Q: The target is an HP domain-containing protein from Bilateria: ALTEIFGSKAVLVQDALRRLCKTRYSREEIMSRPLPEGVDPHRLETYLNDEDFLQILAMTREEFYQLPGWKQINWKKSKGLF

The starting nanobody, numbered sequentially along its chain, is: QVQLVESGGGVVQPGRSLRLSCAASGFTSSSNEEGWYRQAPGKQRELVASIYVKVGYINYADSVKGRFTISRDNSKNTMYLQMNSLKPEDTAVYYCARRELDADGPDPFYTYWGQGTQVTVSS

Co-folded model of the target and the binder:
């Protein structure tokens, strides 16, 4: 009983940690609302894989982060990533 | 002065091939995306093929997939469009385009265009 209860608690904690540490989501998950639990809405582009990033933002990550911050924000808003 | 110069257009019979070239000169920054667009009389300019230069990702319009191939020769700073199995519907002025990031303007991109080269496919 204790081992089962402790094991179940460890699984719940491990699942919570996985959500907090999850670094990638599908474009559907990021482009739809409500957002998955644990997703920071101010950093939505960080959760996209490189192919989805390129297709949505029309530039590579390196190119995007070279833009001024105000332009990064405006471009993300225009693409629904806010 | 930056310049894009298309060449290789002409008049051909259906089923034949043409190879377009786009020579770039004078550019001091890297391109983000390069490609070919076409405009037939009375129609809007449409994408034919493009390449995201740094990562090599290529897009083709559905109407040309399997028939057209985009490529680059980095040593000559020249982009090509190999057009096989040409159809009358491919008749258009073909433009090469070079897109760069624009940190200063209102949009993140600025596009340079060539003057265009005519491709006519007629029997």
């Amino acid at each position: 009983a204790l081992t089962e209860i402790f094991g179940s608690k460890a699984v719940l904690v491990q699942d919570a940690l996985r959500r907090l540490c999850k670094t990638r989501y599908s474009r559907e998950e990021i482009m739809s609302r409500p957002l998955p639990e644990g997703v920071d809405p101010h950093r939505l582009e960080t959760y996209l894989n490189d192919e989805d990033f390129l297709q949505i933002l029309a530039m590579t990550r390196e190119e995007f982060y070279q833009l001024p911050g105000w332009k990064q924000i405006n471009w993300k808003k225009s693409k629904g990533l806010f | 002065q930056v310049q894009l110069v298309e060449s290789g257009g002409g008049v051909v019979q259906p089923g034949r091939s043409l190879r377009l070239s786009c020579a770039a000169s004078g550019f001091t920054s890297s391109s983000n995306e390069e490609g070919w667009y076409r405009q037939a009389p009375g129609k809007q300019r449409e994408l034919v093929a493009s390449i995201y230069v740094k990562v090599g990702y290529i897009n083709y319009a559905d109407s040309v997939k399997g028939r057209f191939t985009i490529s680059r020769d980095n040593s000559k700073n020249t982009m090509y469009l190999q057009m096989n199995s040409l159809k009358p519907e491919d008749t258009a002025v073909y433009y090469c385009a070079r897109r760069e990031l624009d940190a200063d303007g209102p949009d993140p991109f600025y596009t340079y265009w060539g003057q265009g080269t005519q491709v006519t496919v007629s029997s």

A: All structures and binding effects described here are computed predictions rather than measurements.

Q: What happens with valine in place of the binder's Ser31 and isoleucine in place of Ala103?

A: The pair is predicted to improve binding and enters the parent sequence. Ile103 in CDR3 keeps alanine's backbone hydrogen bond to target Lys71 and adds packing against target Gln66 and Leu67. Val31, like serine, only grazes target Glu63, while binder Tyr57 gains packing on target Glu51 and Gln55. The larger side chain at 103 plausibly helps, though neither edit is isolated.

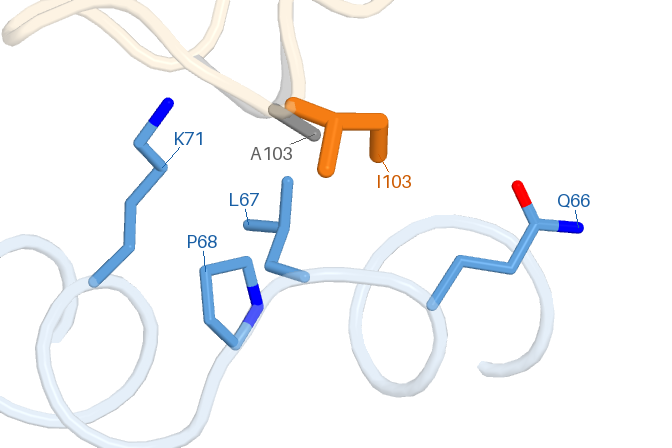
Isoleucine (new, orange) in place of Ala103 (old, gray), with target Gln66, Leu67, Pro68 and Lys71 (blue). Dashes in these pictures mark polar contacts in a single prediction; some don't hold up in repeat predictions, and the text doesn't count them.

Q: And alanine in place of Asp102, with glutamate in place of Asp107?

A: This design is predicted to be neutral, so the parent sequence stays. Both positions bond to target Lys71 through their backbones before and after, which may explain the tolerance. Nearby, binder Leu101 takes over from Ile103 in touching target Leu67.

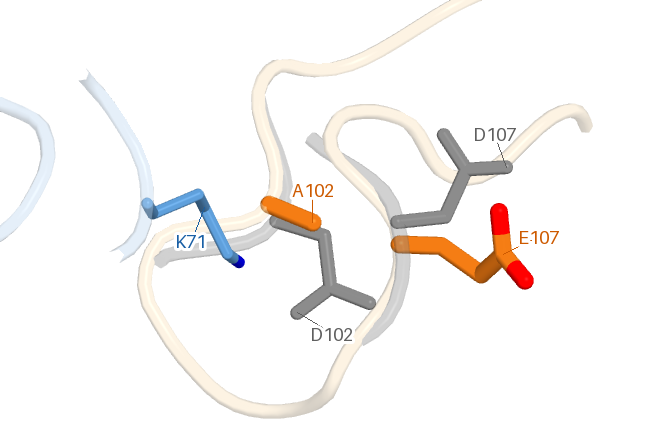
Alanine in place of Asp102 and glutamate in place of Asp107, with target Lys71.

Q: What about histidine in place of Tyr52 and aspartate in place of Gly105?

A: They are predicted to impair binding severely and are dropped. Tyr52 in CDR2 rests against target Leu54 and Ala58, and the Gly105 backbone bonds to target Lys71. The variant cannot be placed reliably. Smaller, more polar histidine may cover that nonpolar patch poorly, or aspartate may distort CDR3.

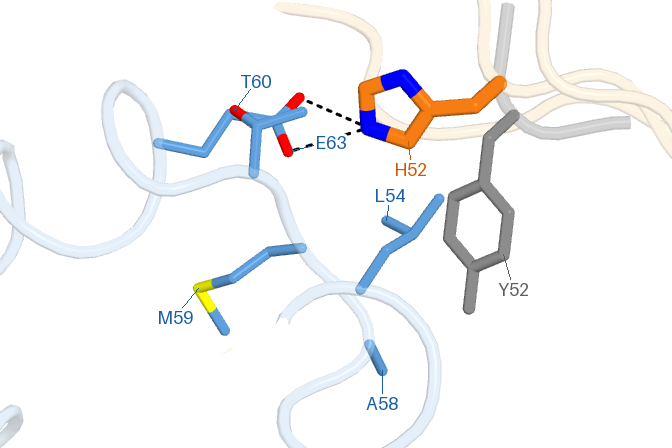
Histidine in place of Tyr52, with target Leu54, Ala58, Met59, Thr60 and Glu63.

Q: How does aspartate in place of Asn32 fare with methionine in place of Phe109?

A: The prediction is strongly deleterious, and neither is kept. Asn32 in CDR1 hydrogen-bonds to target Glu63 and the Ala58 backbone, while Phe109 lies against target Ala58, Met59 and Trp75. No dependable complex emerges, but aspartate would remove a hydrogen-bond donor and bring negative charge near a glutamate, and methionine would give up aromatic packing.

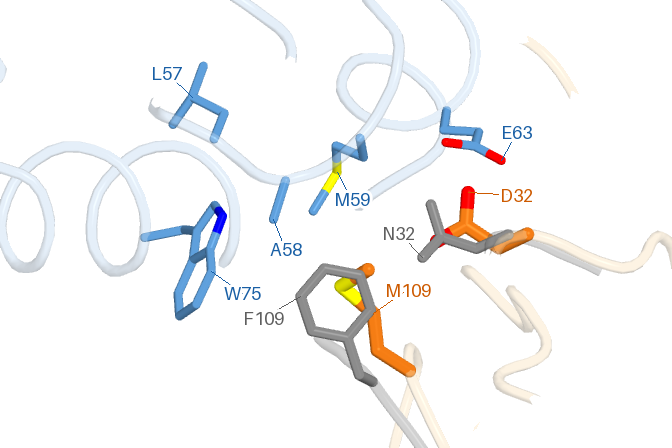
Aspartate in place of Asn32 and methionine in place of Phe109, overlaid on the parent pose with target Ala58, Met59, Glu63 and Trp75.

Q: What comes of arginine in place of Lys54 and phenylalanine in place of Pro108?

A: Predicted binding is essentially unchanged, as is the parent sequence. Either residue at 54 only brushes target Glu63. Pro108 contacts target Met59 and Trp75, whereas Phe108 meets Lys71, Asn74 and Trp75, so the ring seems to trade one patch for another.

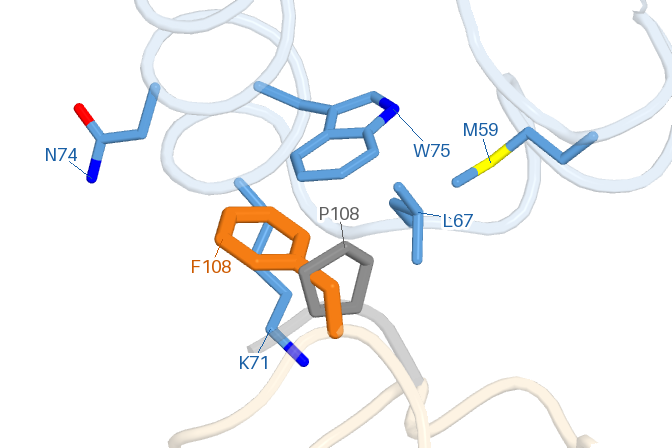
Phenylalanine in place of Pro108, with target Met59, Leu67, Lys71, Asn74 and Trp75.

Q: And tryptophan in place of both Arg99 and Phe109?

A: That is predicted to be highly deleterious and is set aside. In the parent sequence, Arg99 hydrogen-bonds to the backbone of target Ala58, a residue Phe109 also touches. Two bulky rings may crowd this spot, although the variant's position is too uncertain to tell.

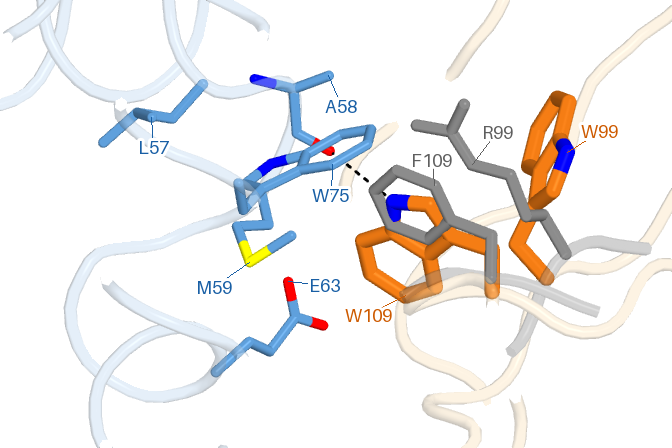
Tryptophan in place of Arg99 and Phe109, with target Leu57, Ala58, Met59, Glu63 and Trp75.

Q: What about phenylalanine in place of Leu101 and alanine in place of Gly105?

A: Binding is predicted to be greatly impaired, so the parent sequence stands. Leu101 sits against target Met59 and Glu63, and Gly105 bonds to target Lys71. With no trustworthy pose for this design, the cause could be a poorly fitting ring or a loop that needs glycine's flexibility.

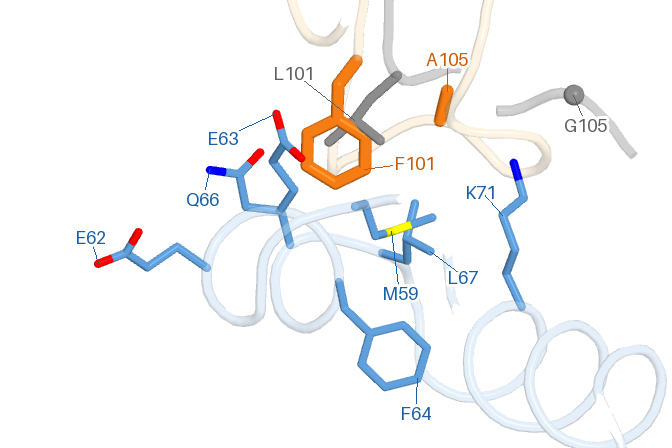
Phenylalanine in place of Leu101 and alanine in place of Gly105, overlaid on the parent pose with target Met59, Glu63, Leu67 and Lys71.

Q: How about asparagine in place of both Lys54 and Leu101?

A: This too is predicted to be strongly deleterious and is discarded. Its binding geometry is unresolved. Since Lys54 hardly reaches the target, the likelier cause is putting a polar amide where leucine covers target Met59.

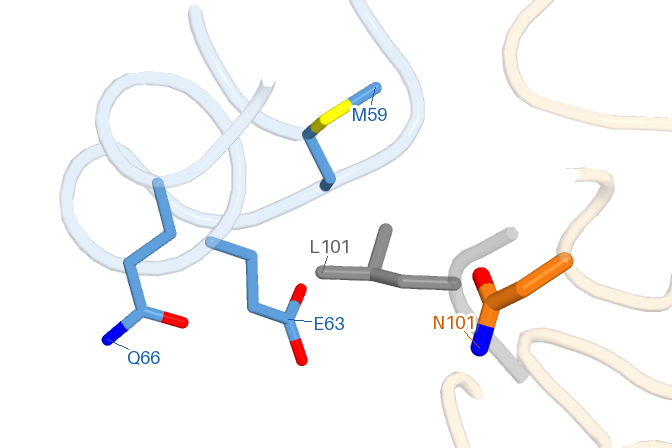
Asparagine in place of Leu101, with target Met59, Glu63 and Gln66.

Q: What does methionine in place of Pro108 do?

A: It is predicted to be beneficial and joins the parent sequence. Methionine keeps proline's contacts with target Met59 and Trp75 and adds Leu67 and Lys71, suggesting that a flexible, nonpolar chain fills this patch well. Elsewhere, binder Tyr57 gains a hydrogen bond to target Glu51, while binder Asn32 and Ile103 lose some packing. Here the single edit earns the credit.

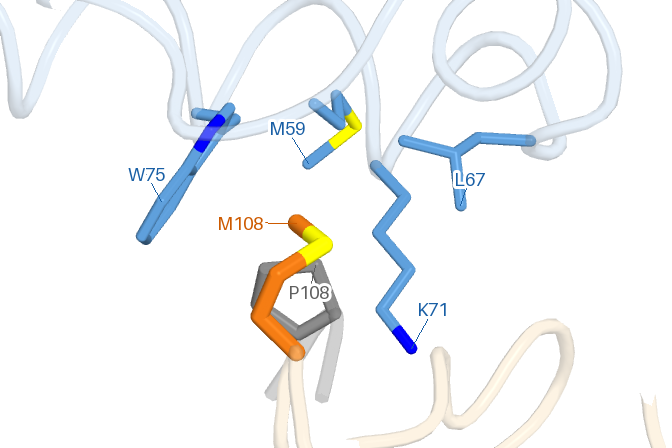
Methionine in place of Pro108, with target Met59, Leu67, Lys71 and Trp75.

Q: And lysine in place of Tyr57, with tryptophan in place of Asp104?

A: The predicted effect is neutral, and neither carries forward. Tyr57 hydrogen-bonds to target Glu51 and Gln55; lysine instead forms a salt bridge with Glu51, and both touch target Leu54. Trp104 leans on target Pro68, which aspartate only skims. Gains and losses may cancel.

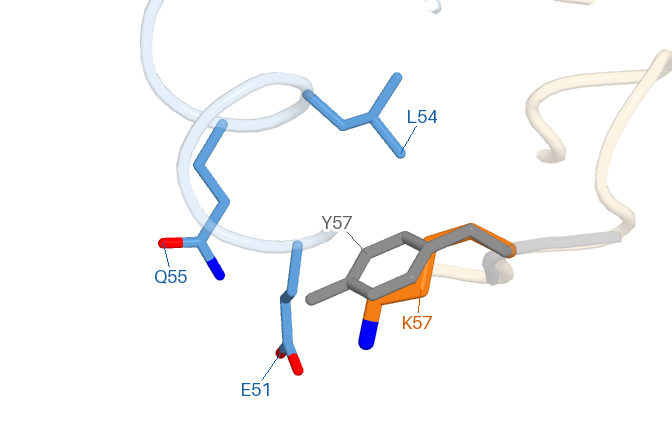
Lysine in place of Tyr57, with target Glu51, Leu54 and Gln55.

Q: What follows from phenylalanine in place of Leu101 and proline in place of Met108?

A: A large impairment is predicted, so both are dropped. Phe101 still touches target Met59 and Glu63, but proline loses methionine's packing on target Lys71. Binder Asn32 and Arg99 also lose their hydrogen bonds to target Glu63 and Ala58, respectively, and binder Val55 leaves target Thr60. Proline undoes an earlier gain, and the ring may displace its neighbors.

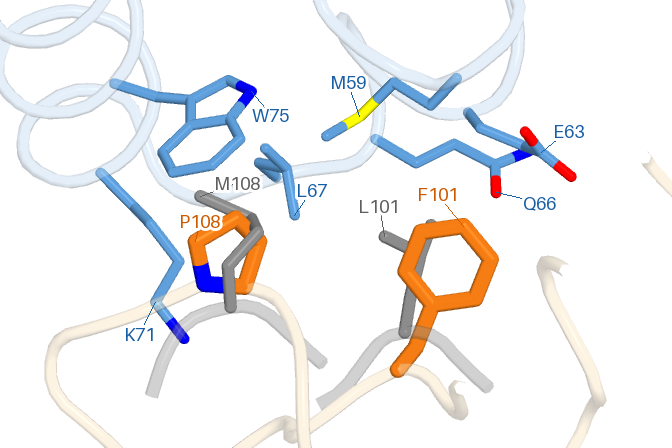
Phenylalanine in place of Leu101 and proline in place of Met108, with target Met59, Glu63, Leu67, Lys71 and Trp75.

Q: What about serine in place of Asp102 and arginine in place of Gly105?

A: The design is predicted to be severely deleterious and goes no further. Both original residues bond to target Lys71 through their backbones; the new contacts are uncertain. Position 102 tolerates alanine, so suspicion falls on arginine, which could strain the loop or repel that lysine.

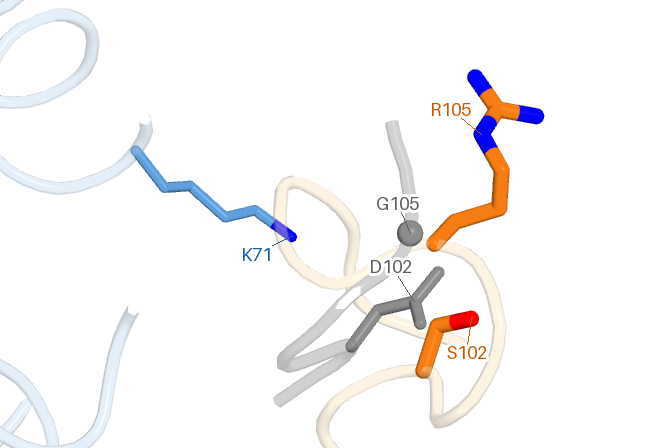
Serine in place of Asp102 and arginine in place of Gly105, overlaid on the parent pose with target Lys71.

Q: And arginine in place of Lys54, with glutamine in place of Arg99?

A: These are predicted to impair binding sharply and are not retained. Lys54 now forms a salt bridge with target Glu63, and Arg99 bonds to target Ala58. The variant has no reliable placement. Arginine at 54 appears in an earlier neutral design, so glutamine's shorter reach or missing charge is the likelier problem.

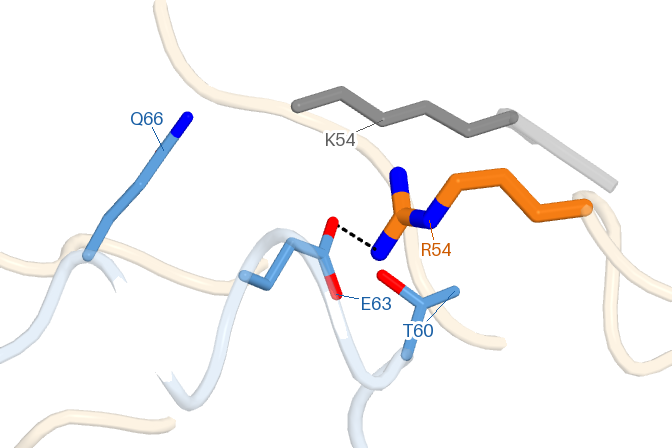
Arginine in place of Lys54, with target Thr60, Glu63 and Gln66.

Q: How do proline in place of Ile103 and isoleucine in place of Met108 fare?

A: They are predicted to be very deleterious, leaving the parent sequence as it is. No clear pose shows why. Proline lacks an amide hydrogen and could disturb the backbone that binds target Lys71, while branched isoleucine may not span target Met59, Leu67, Lys71 and Trp75 as methionine does.

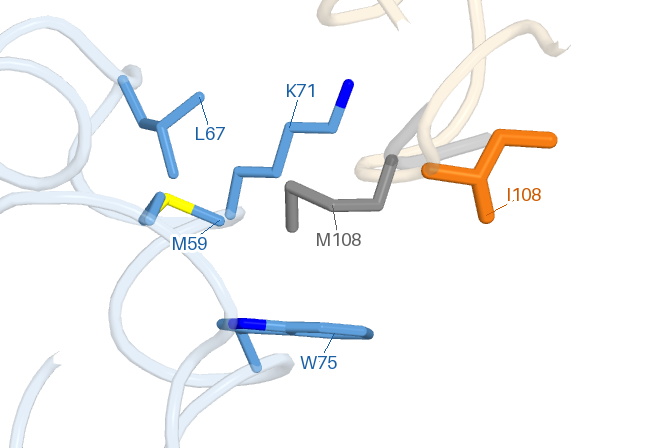
Isoleucine in place of Met108, overlaid on the parent pose with target Met59, Leu67, Lys71 and Trp75.

Q: What happens with valine in place of Glu100 and leucine in place of Asp102?

A: Binding is predicted to improve, and both enter the parent sequence. Position 100 makes no lasting target contact either way, and 102 keeps its backbone bond to target Lys71. Binder Leu101 gains target Leu67 and binder Asp104 adds a backbone bond to Lys71, though binder Lys54 loses its salt bridge. The edited residues' own contacts don't explain the gain; the loop may settle differently.

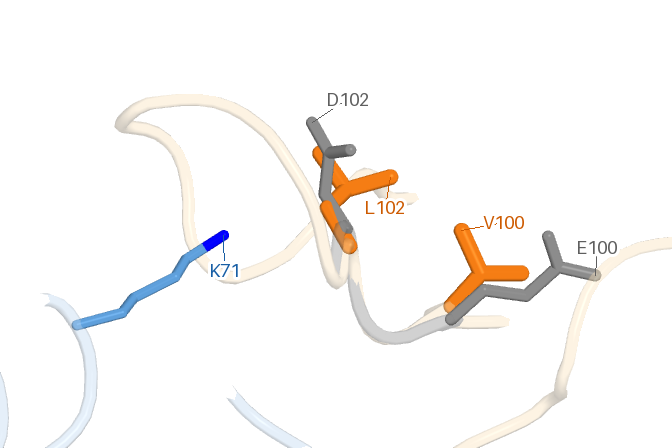
Valine in place of Glu100 and leucine in place of Asp102, with target Lys71.

Q: And phenylalanine in place of Leu101, with aspartate in place of Pro106?

A: The pair is predicted to be deleterious and is dropped. Phe101 retains target Met59 and Glu63 but loses Leu67, while position 106 stays at the fringe of target Trp70 and Lys71. Binder Asn32, Arg99 and Asp104 each lose a hydrogen bond, apparently outweighing binder Lys54's new contacts, including a salt bridge with target Glu62.

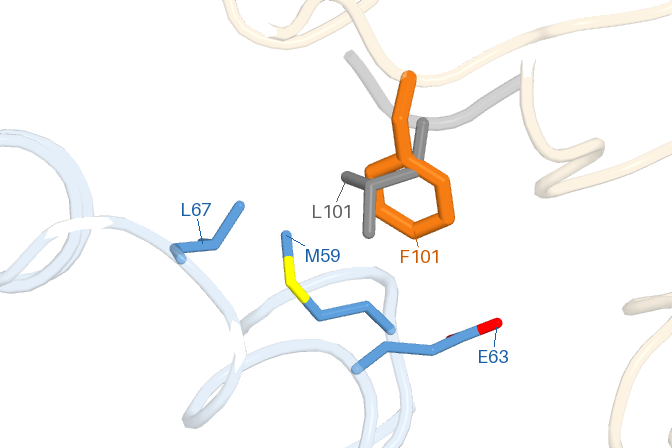
Phenylalanine in place of Leu101, with target Met59, Glu63 and Leu67.

Q: Which design is best overall?

A: The one carrying Val31, Val100, Leu102, Ile103 and Met108, predicted to bind far better than the start: QVQLVESGGGVVQPGRSLRLSCAASGFTSSVNEEGWYRQAPGKQRELVASIYVKVGYINYADSVKGRFTISRDNSKNTMYLQMNSLKPEDTAVYYCARRVLLIDGPDMFYTYWGQGTQVTVSS

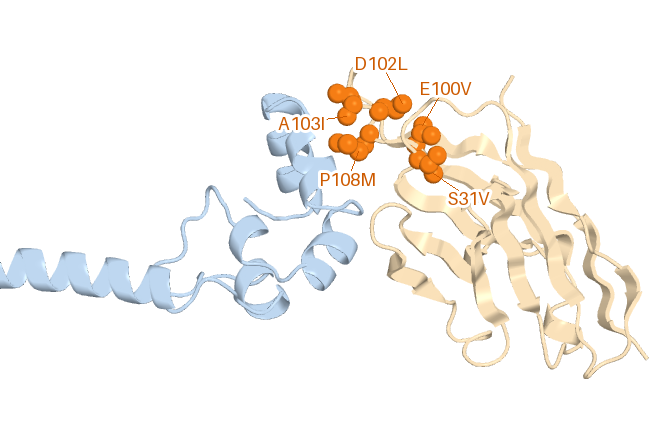
The final complex, target pale blue and binder pale orange, with changed side chains as orange spheres.

Q: What does this target want from a binder?

A: The predictions favor nonpolar CDR3 side chains over target Met59, Leu67 and Trp75: leucine at 101, flexible methionine at 108 and phenylalanine at 109. The binder backbone at 102 to 105 and 107 holds target Lys71, with nonpolar residues suiting 100, 102 and 103. Binder Asn32 and Arg99 donate hydrogen bonds around target Ala58 and Glu63, while binder Tyr52, Val55 and Tyr57 cover target Leu54, Thr60 and nearby residues.

They disfavor phenylalanine or asparagine at 101, every tested replacement of Gly105, Arg99, Phe109, Asn32 or Tyr52, and proline at 103 with isoleucine at 108. Those cautions all come from paired edits, so the recurring ones, especially at 101 and 105, deserve the most weight.